# Mutating a nanobody against a bacterial DUF885 domain-containing protein

Target, a bacterial DUF885 domain-containing protein (possibly one domain of it): MSHKIGQLTILRLREKARAELGPKFDIRAFHDEVLGAGALPMDVFEQRINSWIDRVKRGANTASG

Starting nanobody, numbered sequentially along the chain: EVQLVESGGGLVQPGGSLTLSCAASGFTVSDAILAWYRQAPGKKRELVAGVFPDDEPVYMDSVKGRFTISRDNAKNSVYLQMNSLRAEDTAVYYCAALDFGETIRTYWGQGTLVTVSS

Predicted structure:
């Protein structure tokens, strides 16, 4: 069941990012951020993605790199 | 043990086509986020195509309309169909998968070389 919970969590985070970022949402950047994470517990992973969303809102992600 | 094994790379002329394959073992591709990345000499590795567990696809702009990512759950494999190849597509292509075990973890294949040259 952990795989199902992980799938649902990532899909929820994708839709959260899409909704909160609007025109700033880039599905490619989201996919890359998700896959660029090291091995993490699920709650730390979720926190990482939420932090990324907040950085993109402030325009930090546009600095690239 | 998790393994991703790429195949299908090679030399092809501009305008040609190739199909890359990635066979997975140790996890189920239907449960994973799947991707193809590529790295050309002297360049950063970049996302080429990806697919989420609900089959939503992702493509970099320069490959949209030319490349198609697909998943075959019965063969536990992911594919990249590459059409209308260009010299700038020359790179080592890597299969990647994010698995949702007890630890969320990304696995990488060893890469397969694609060379587009006349």
């Amino acid at each position: 069941m952990s795989h199902k919970i992980g799938q649902l969590t990532i899909l929820r985070l994708r839709e959260k990012a899409r909704a909160e970022l609007g025109p700033k949402f880039d599905i490619r950047a989201f996919h890359d951020e998700v896959l660029g994470a090291g091995a993490l517990p699920m709650d730390v992973f979720e926190q990482r993605i939420n932090s990324w969303i907040d950085r993109v809102k402030r325009g930090a992600n546009t600095a690239s790199g | 043990e998790v393994q991703l094994v790429e195949s299908g790379g090679g030399l092809v002329q501009p305008g040609g086509s190739l199909t890359l394959s990635c066979a997975a073992s140790g996890f189920t591709v239907s449960d994973a986020i799947l991707a193809w990345y590529r790295q050309a000499p002297g360049k950063k590795r970049e996302l080429v195509a990806g697919v989420f567990p609900d089959d939503e696809p992702v493509y970099m702009d320069s490959v949209k309309g030319r490349f198609t990512i697909s998943r075959d759950n019965a063969k536990n494999s992911v594919y990249l169909q590459m059409n209308s190849l260009r010299a700038e597509d020359t790179a080592v292509y890597y299969c990647a998968a994010l698995d949702f075990g007890e630890t969320i973890r990304t696995y990488w294949g060893q890469g397969t070389l694609v060379t587009v040259s006349s």

All structures and binding outcomes here are computed predictions, not measurements.

## CDR1, CDR2 and the target's helices

Trial 1. With A35->Q in place, predicted binding is weaker than for the starting design, our first reference. This CDR1 alanine only grazes target H31 and L35, whereas glutamine presses against both. Neighbouring binder L34 loses its backbone hydrogen bond to target H31, suggesting that the longer, polar side chain unsettles a close fit.

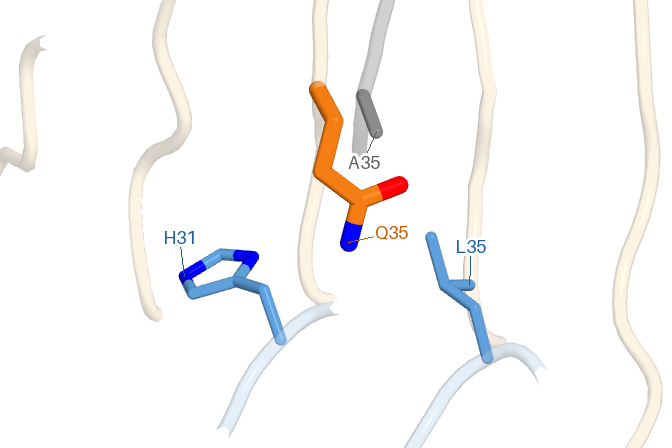
A35->Q beside target H31 and L35, with the old side chain gray, the new one orange and target residues blue. Here and below, any dashes link polar atoms that lie close in one sampled model; the text goes by what most predictions agree on, which may be fewer bonds.

Trial 2. Grafting P53->Q + D54->N onto the reference loosens its predicted grip. In CDR2, glutamine keeps proline's contact with target Q7, but asparagine gives up aspartate's contact with target L11 and salt bridge to target R14. Binder D55 pairs with that arginine instead, so the lost charge need not be the cause; removing a rigid proline may also matter.

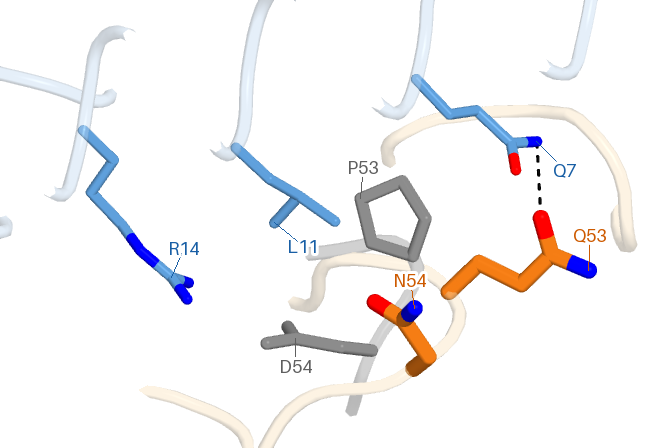
P53->Q + D54->N with target Q7, L11 and R14.

Trial 3. For predicted binding, I33->V + V58->D + F100->L is beneficial, and this design becomes the reference. In CDR1, V33 still meets target I10 and H31. In CDR2, D58 keeps valine's contacts and adds a hydrogen bond to target H31, which a hydrocarbon side chain cannot make. In CDR3, L100 lets go of target H3 but still covers target G6, Q7 and I10, while nearby binder E102 gains a backbone hydrogen bond with target M42. The new bonds plausibly help, though no single mutation can take the credit.

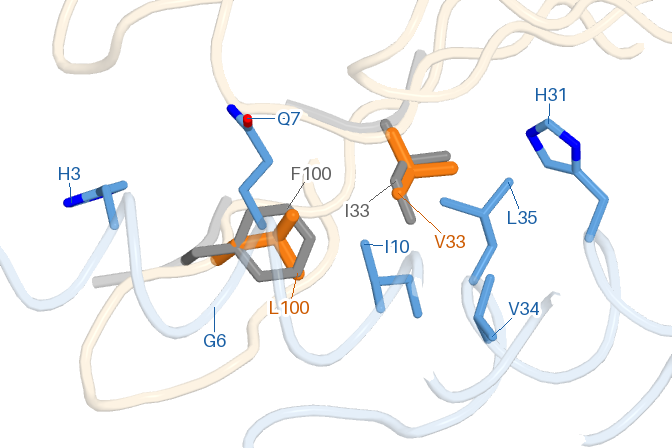
F100->L + I33->V with target H3, G6, Q7, I10, H31, V34 and L35.

Trial 4. G50->L: modelled binding deteriorates sharply versus the reference. This CDR2 glycine scarcely reaches target H31. Leucine lies against that histidine, but binder L34 and L47 lose backbone hydrogen bonds to target H31 and R28, respectively. Glycine probably leaves room that the target helix needs.

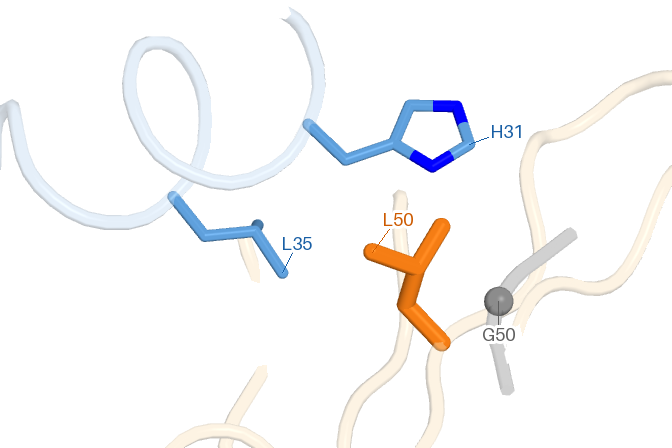
G50->L beside target H31 and L35.

Trial 5. The binder carrying G50->F + Y59->L is predicted to underperform the reference by far. The original CDR2 residues only brush target H31 and R28, respectively. The variant cannot be placed reliably on the target, so its contacts are unknown. Crowding at position 50 would agree with trial 4, but Y59->L may contribute.

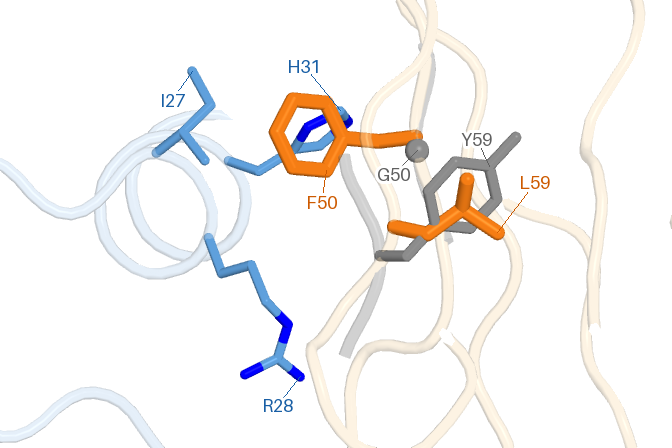
G50->F + Y59->L laid onto the reference's pose, with target I27, R28 and H31.

## CDR3 and its neighbouring loops

Trial 6. With L98->A in place, computed binding is stronger, giving a new reference. This CDR3 leucine rests on target V34, while alanine only skims target V34 and L35. Binder V33 now trades target I10 for V34, and binder A96 reaches target L35. Trimming one side chain seems to let others settle onto this hydrophobic patch.

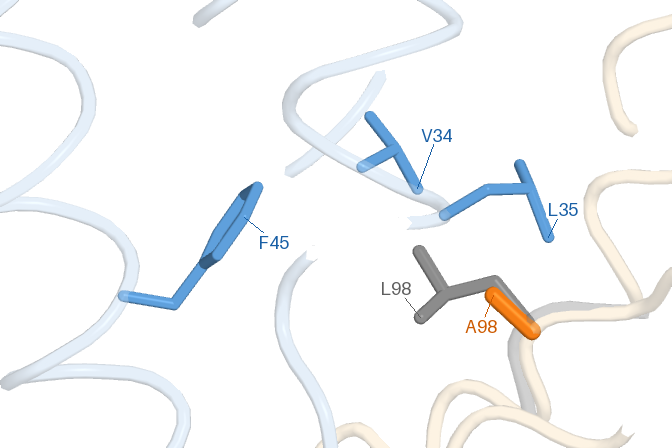
L98->A with target V34, L35 and F45.

Trial 7. Grafting D54->G + E102->Y onto the reference improves its predicted grip, and both mutations are carried forward. Glycine abandons target L11 and R14, while tyrosine keeps glutamate's contact with target S2 and backbone bond with target M42. Binder F52 picks up target L11, and framework Y37 gains hydrogen bonds to the backbone of target H31 and D32. Binder E56 loses its salt bridge to target R14 but also escapes the like charge of target E15. The benefit may come from this wider resettling, and the two mutations cannot be separated.

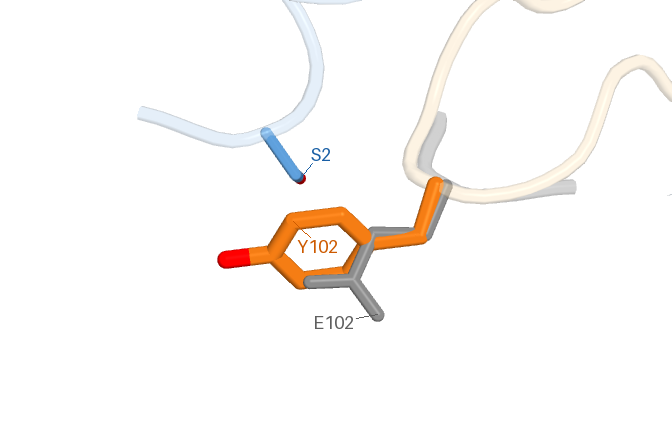
E102->Y beside target S2.

Trial 8. For modelled binding, A96->L is very harmful. Both side chains meet target L35 from the base of CDR3. With leucine, however, binder A35 loses its contact with target L35, binder W108 its hydrogen bond to that residue's backbone, and binder T106 its contact with target A37. The extra bulk probably wedges the surfaces apart.

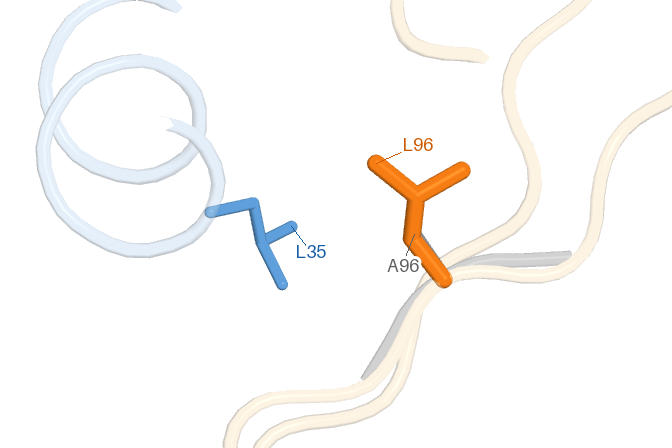
A96->L beside target L35.

Trial 9. D31->T + G101->S: predicted binding holds steady, and the reference stays. In CDR1, threonine replaces a hydrogen bond to target Q7 with simple packing. In CDR3, serine leans on target S2, which glycine hardly reaches. These exchanges may be minor, or they may cancel.

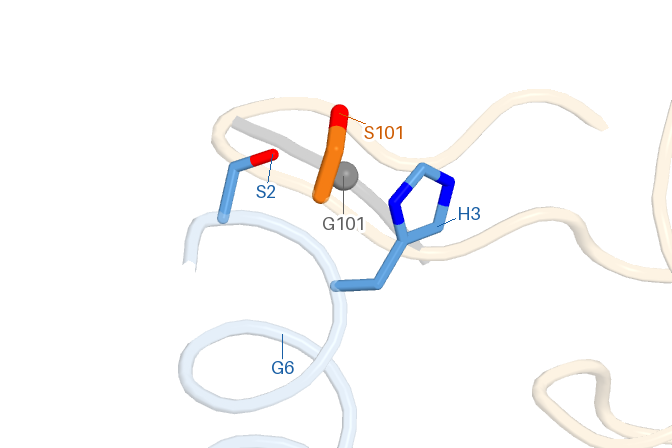
G101->S with target S2, H3 and G6.

Trial 10. The binder carrying T28->S + G54->D + T106->S is expected to underperform the reference. Binder position 28 has no lasting contact either way, and the restored aspartate only grazes target L11. Serine 106 keeps threonine's hydrogen bonds with target G38 but, lacking a methyl group, no longer rests on target A37. Binder Y37 also loses its bonds to the target backbone. These arrived alongside G54, so the reversal may matter as well as the thinner packing.

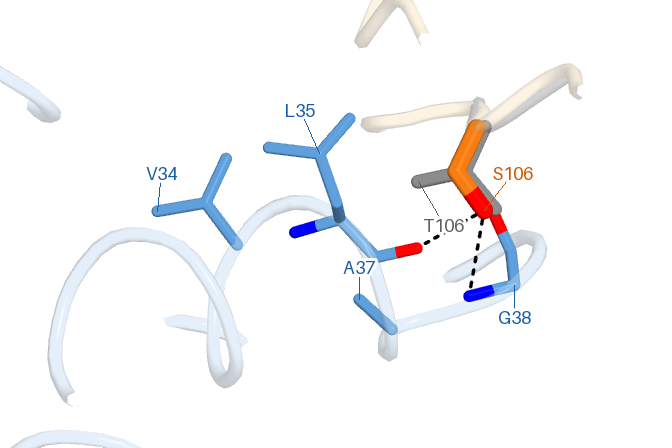
T106->S with target V34, L35, A37 and G38.

## Along the helices bearing target Q7 and H31

Trial 11. With P53->N in place, predicted binding is far weaker than for the reference. Proline sits against target Q7; asparagine leaves it and merely brushes target L11, while binder Y37 loses its bonds to the target backbone. Together with trial 2, this suggests that proline's ring holds CDR2 in a useful shape.

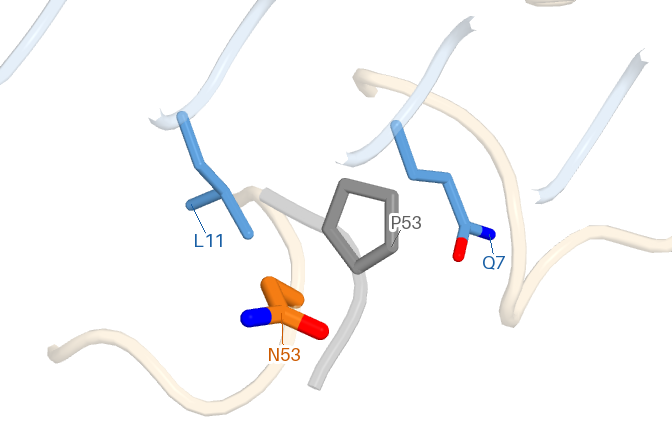
P53->N with target Q7 and L11.

Trial 12. Grafting D58->Y onto the reference greatly loosens its modelled grip. Tyrosine, like aspartate, touches target I27 and H31 and hydrogen-bonds to the histidine, so its own contacts do not explain the drop. Binder A35 loses target L35, and binder Y37 its bonds to the target backbone, hinting that the large ring displaces the helix.

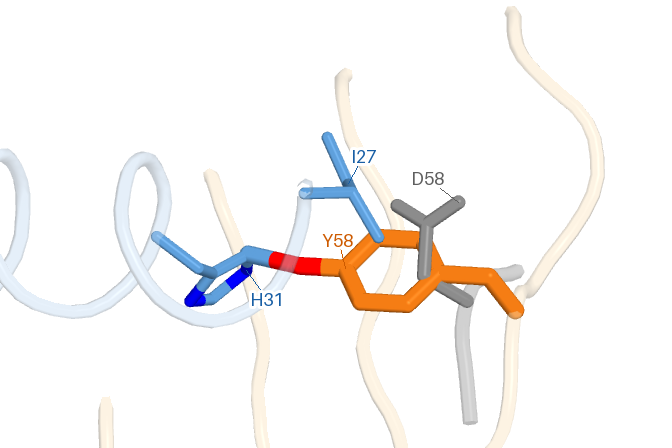
D58->Y with target I27 and H31.

Trial 13. For predicted binding, L100->R + Y102->R is severely harmful. Leucine covers target G6, Q7, I10 and M42, of which arginine retains only I10. Binder R102 keeps the backbone bond with target M42 but loses target S2. A charged side chain probably suits leucine's largely nonpolar site poorly, although either mutation could be responsible.

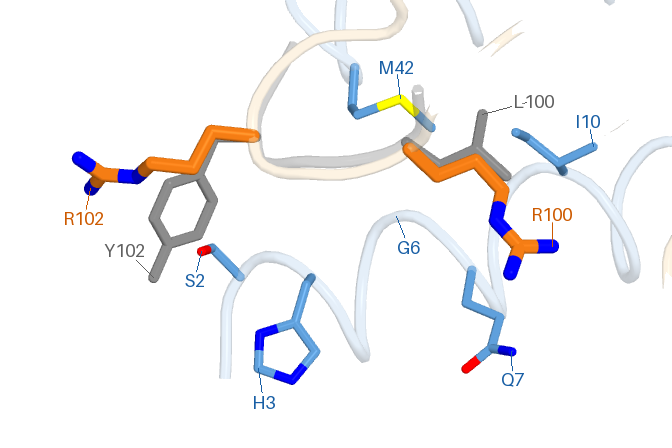
L100->R + Y102->R with target S2, H3, G6, Q7, I10 and M42.

Trial 14. F52->Y: computed binding deteriorates versus the reference. This CDR2 phenylalanine spans both helices, touching target I10, L11, R14, I27, F30 and H31. Tyrosine loses target I27, and binder Y37 again loses its bonds to the target backbone. The added hydroxyl is probably hard to accommodate in so snug and hydrophobic a site.

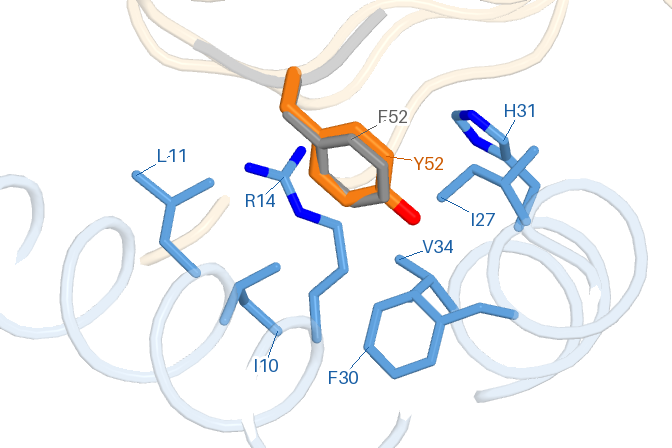
F52->Y with target I10, L11, R14, I27, F30, H31 and V34.

## The bases of CDR1 and CDR3

Trial 15. The binder carrying L34->K roughly matches the reference in predicted binding, and the mutation is not kept. Leucine by now only grazes target H31, and lysine finds no lasting partner. The side chain probably points away from the target.

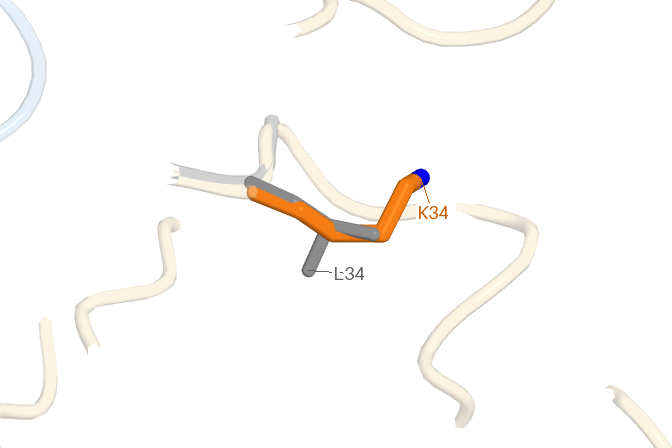
L34->K, with no target residue near enough to draw.

Trial 16. With A97->Y in place, predicted binding is much weaker than for the reference. Neither residue does more than brush target L35, so direct contacts explain little. Binder T106 loses target A37, and binder D31 now bonds to target Q7 through its backbone. The bulky ring may disturb how the loops sit.

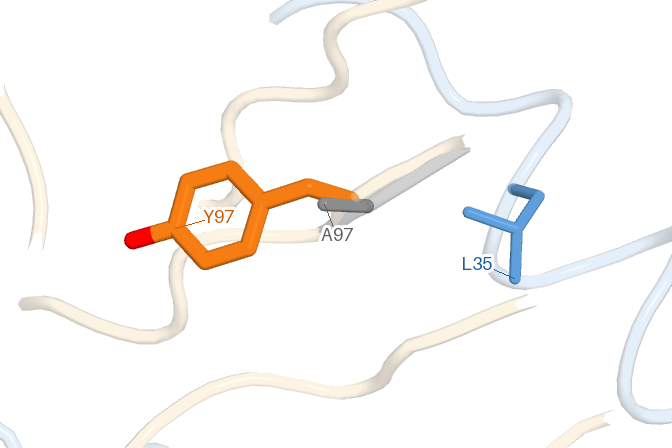
A97->Y beside target L35.

## The whole interface

The best design is the reference from trial 7, carrying I33->V + D54->G + V58->D + L98->A + F100->L + E102->Y. It is predicted to bind far better than the start.

Final sequence: EVQLVESGGGLVQPGGSLTLSCAASGFTVSDAVLAWYRQAPGKKRELVAGVFPGDEPDYMDSVKGRFTISRDNAKNSVYLQMNSLRAEDTAVYYCAAADLGYTIRTYWGQGTLVTVSS

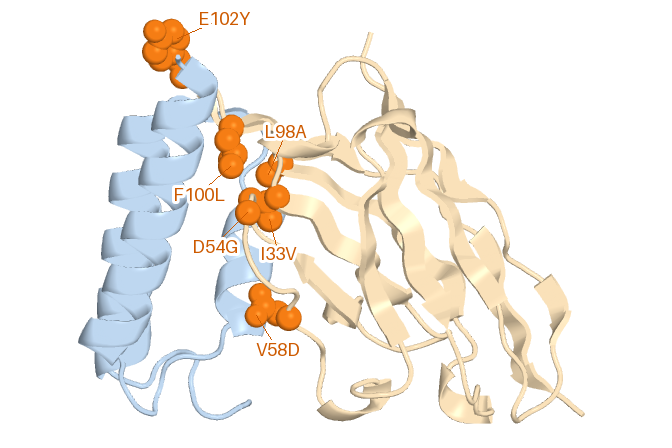
The final complex, with the target pale blue, the binder pale orange and side chains that differ from the start as orange spheres.

The predictions favor a binder that lays nonpolar side chains across the target's helices: phenylalanine at 52, proline at 53 and, on evidence from combined mutations, leucine at 100. Aspartate at 58 offers a compact partner for target H31. Framework Y37 and W108 hydrogen-bond to the same helix, while the backbones of binder Y102, I104 and T106 pair with target M42, L40 and G38. Valine at 33, glycine at 54 and tyrosine at 102 belong to favored combinations, but their individual worth is untested.

The predictions also favor leaving room, with glycine at binder position 50 and alanine at 35, 96, 97 and 98. Positions 31, 34 and 101 appear more tolerant. What they disfavor is bulk at those small positions or at 58, a hydroxyl at 52, an amide in place of proline 53, and paired arginines at 100 and 102. Near target H31 and L35, a larger side chain tends to cost its neighbours their contacts.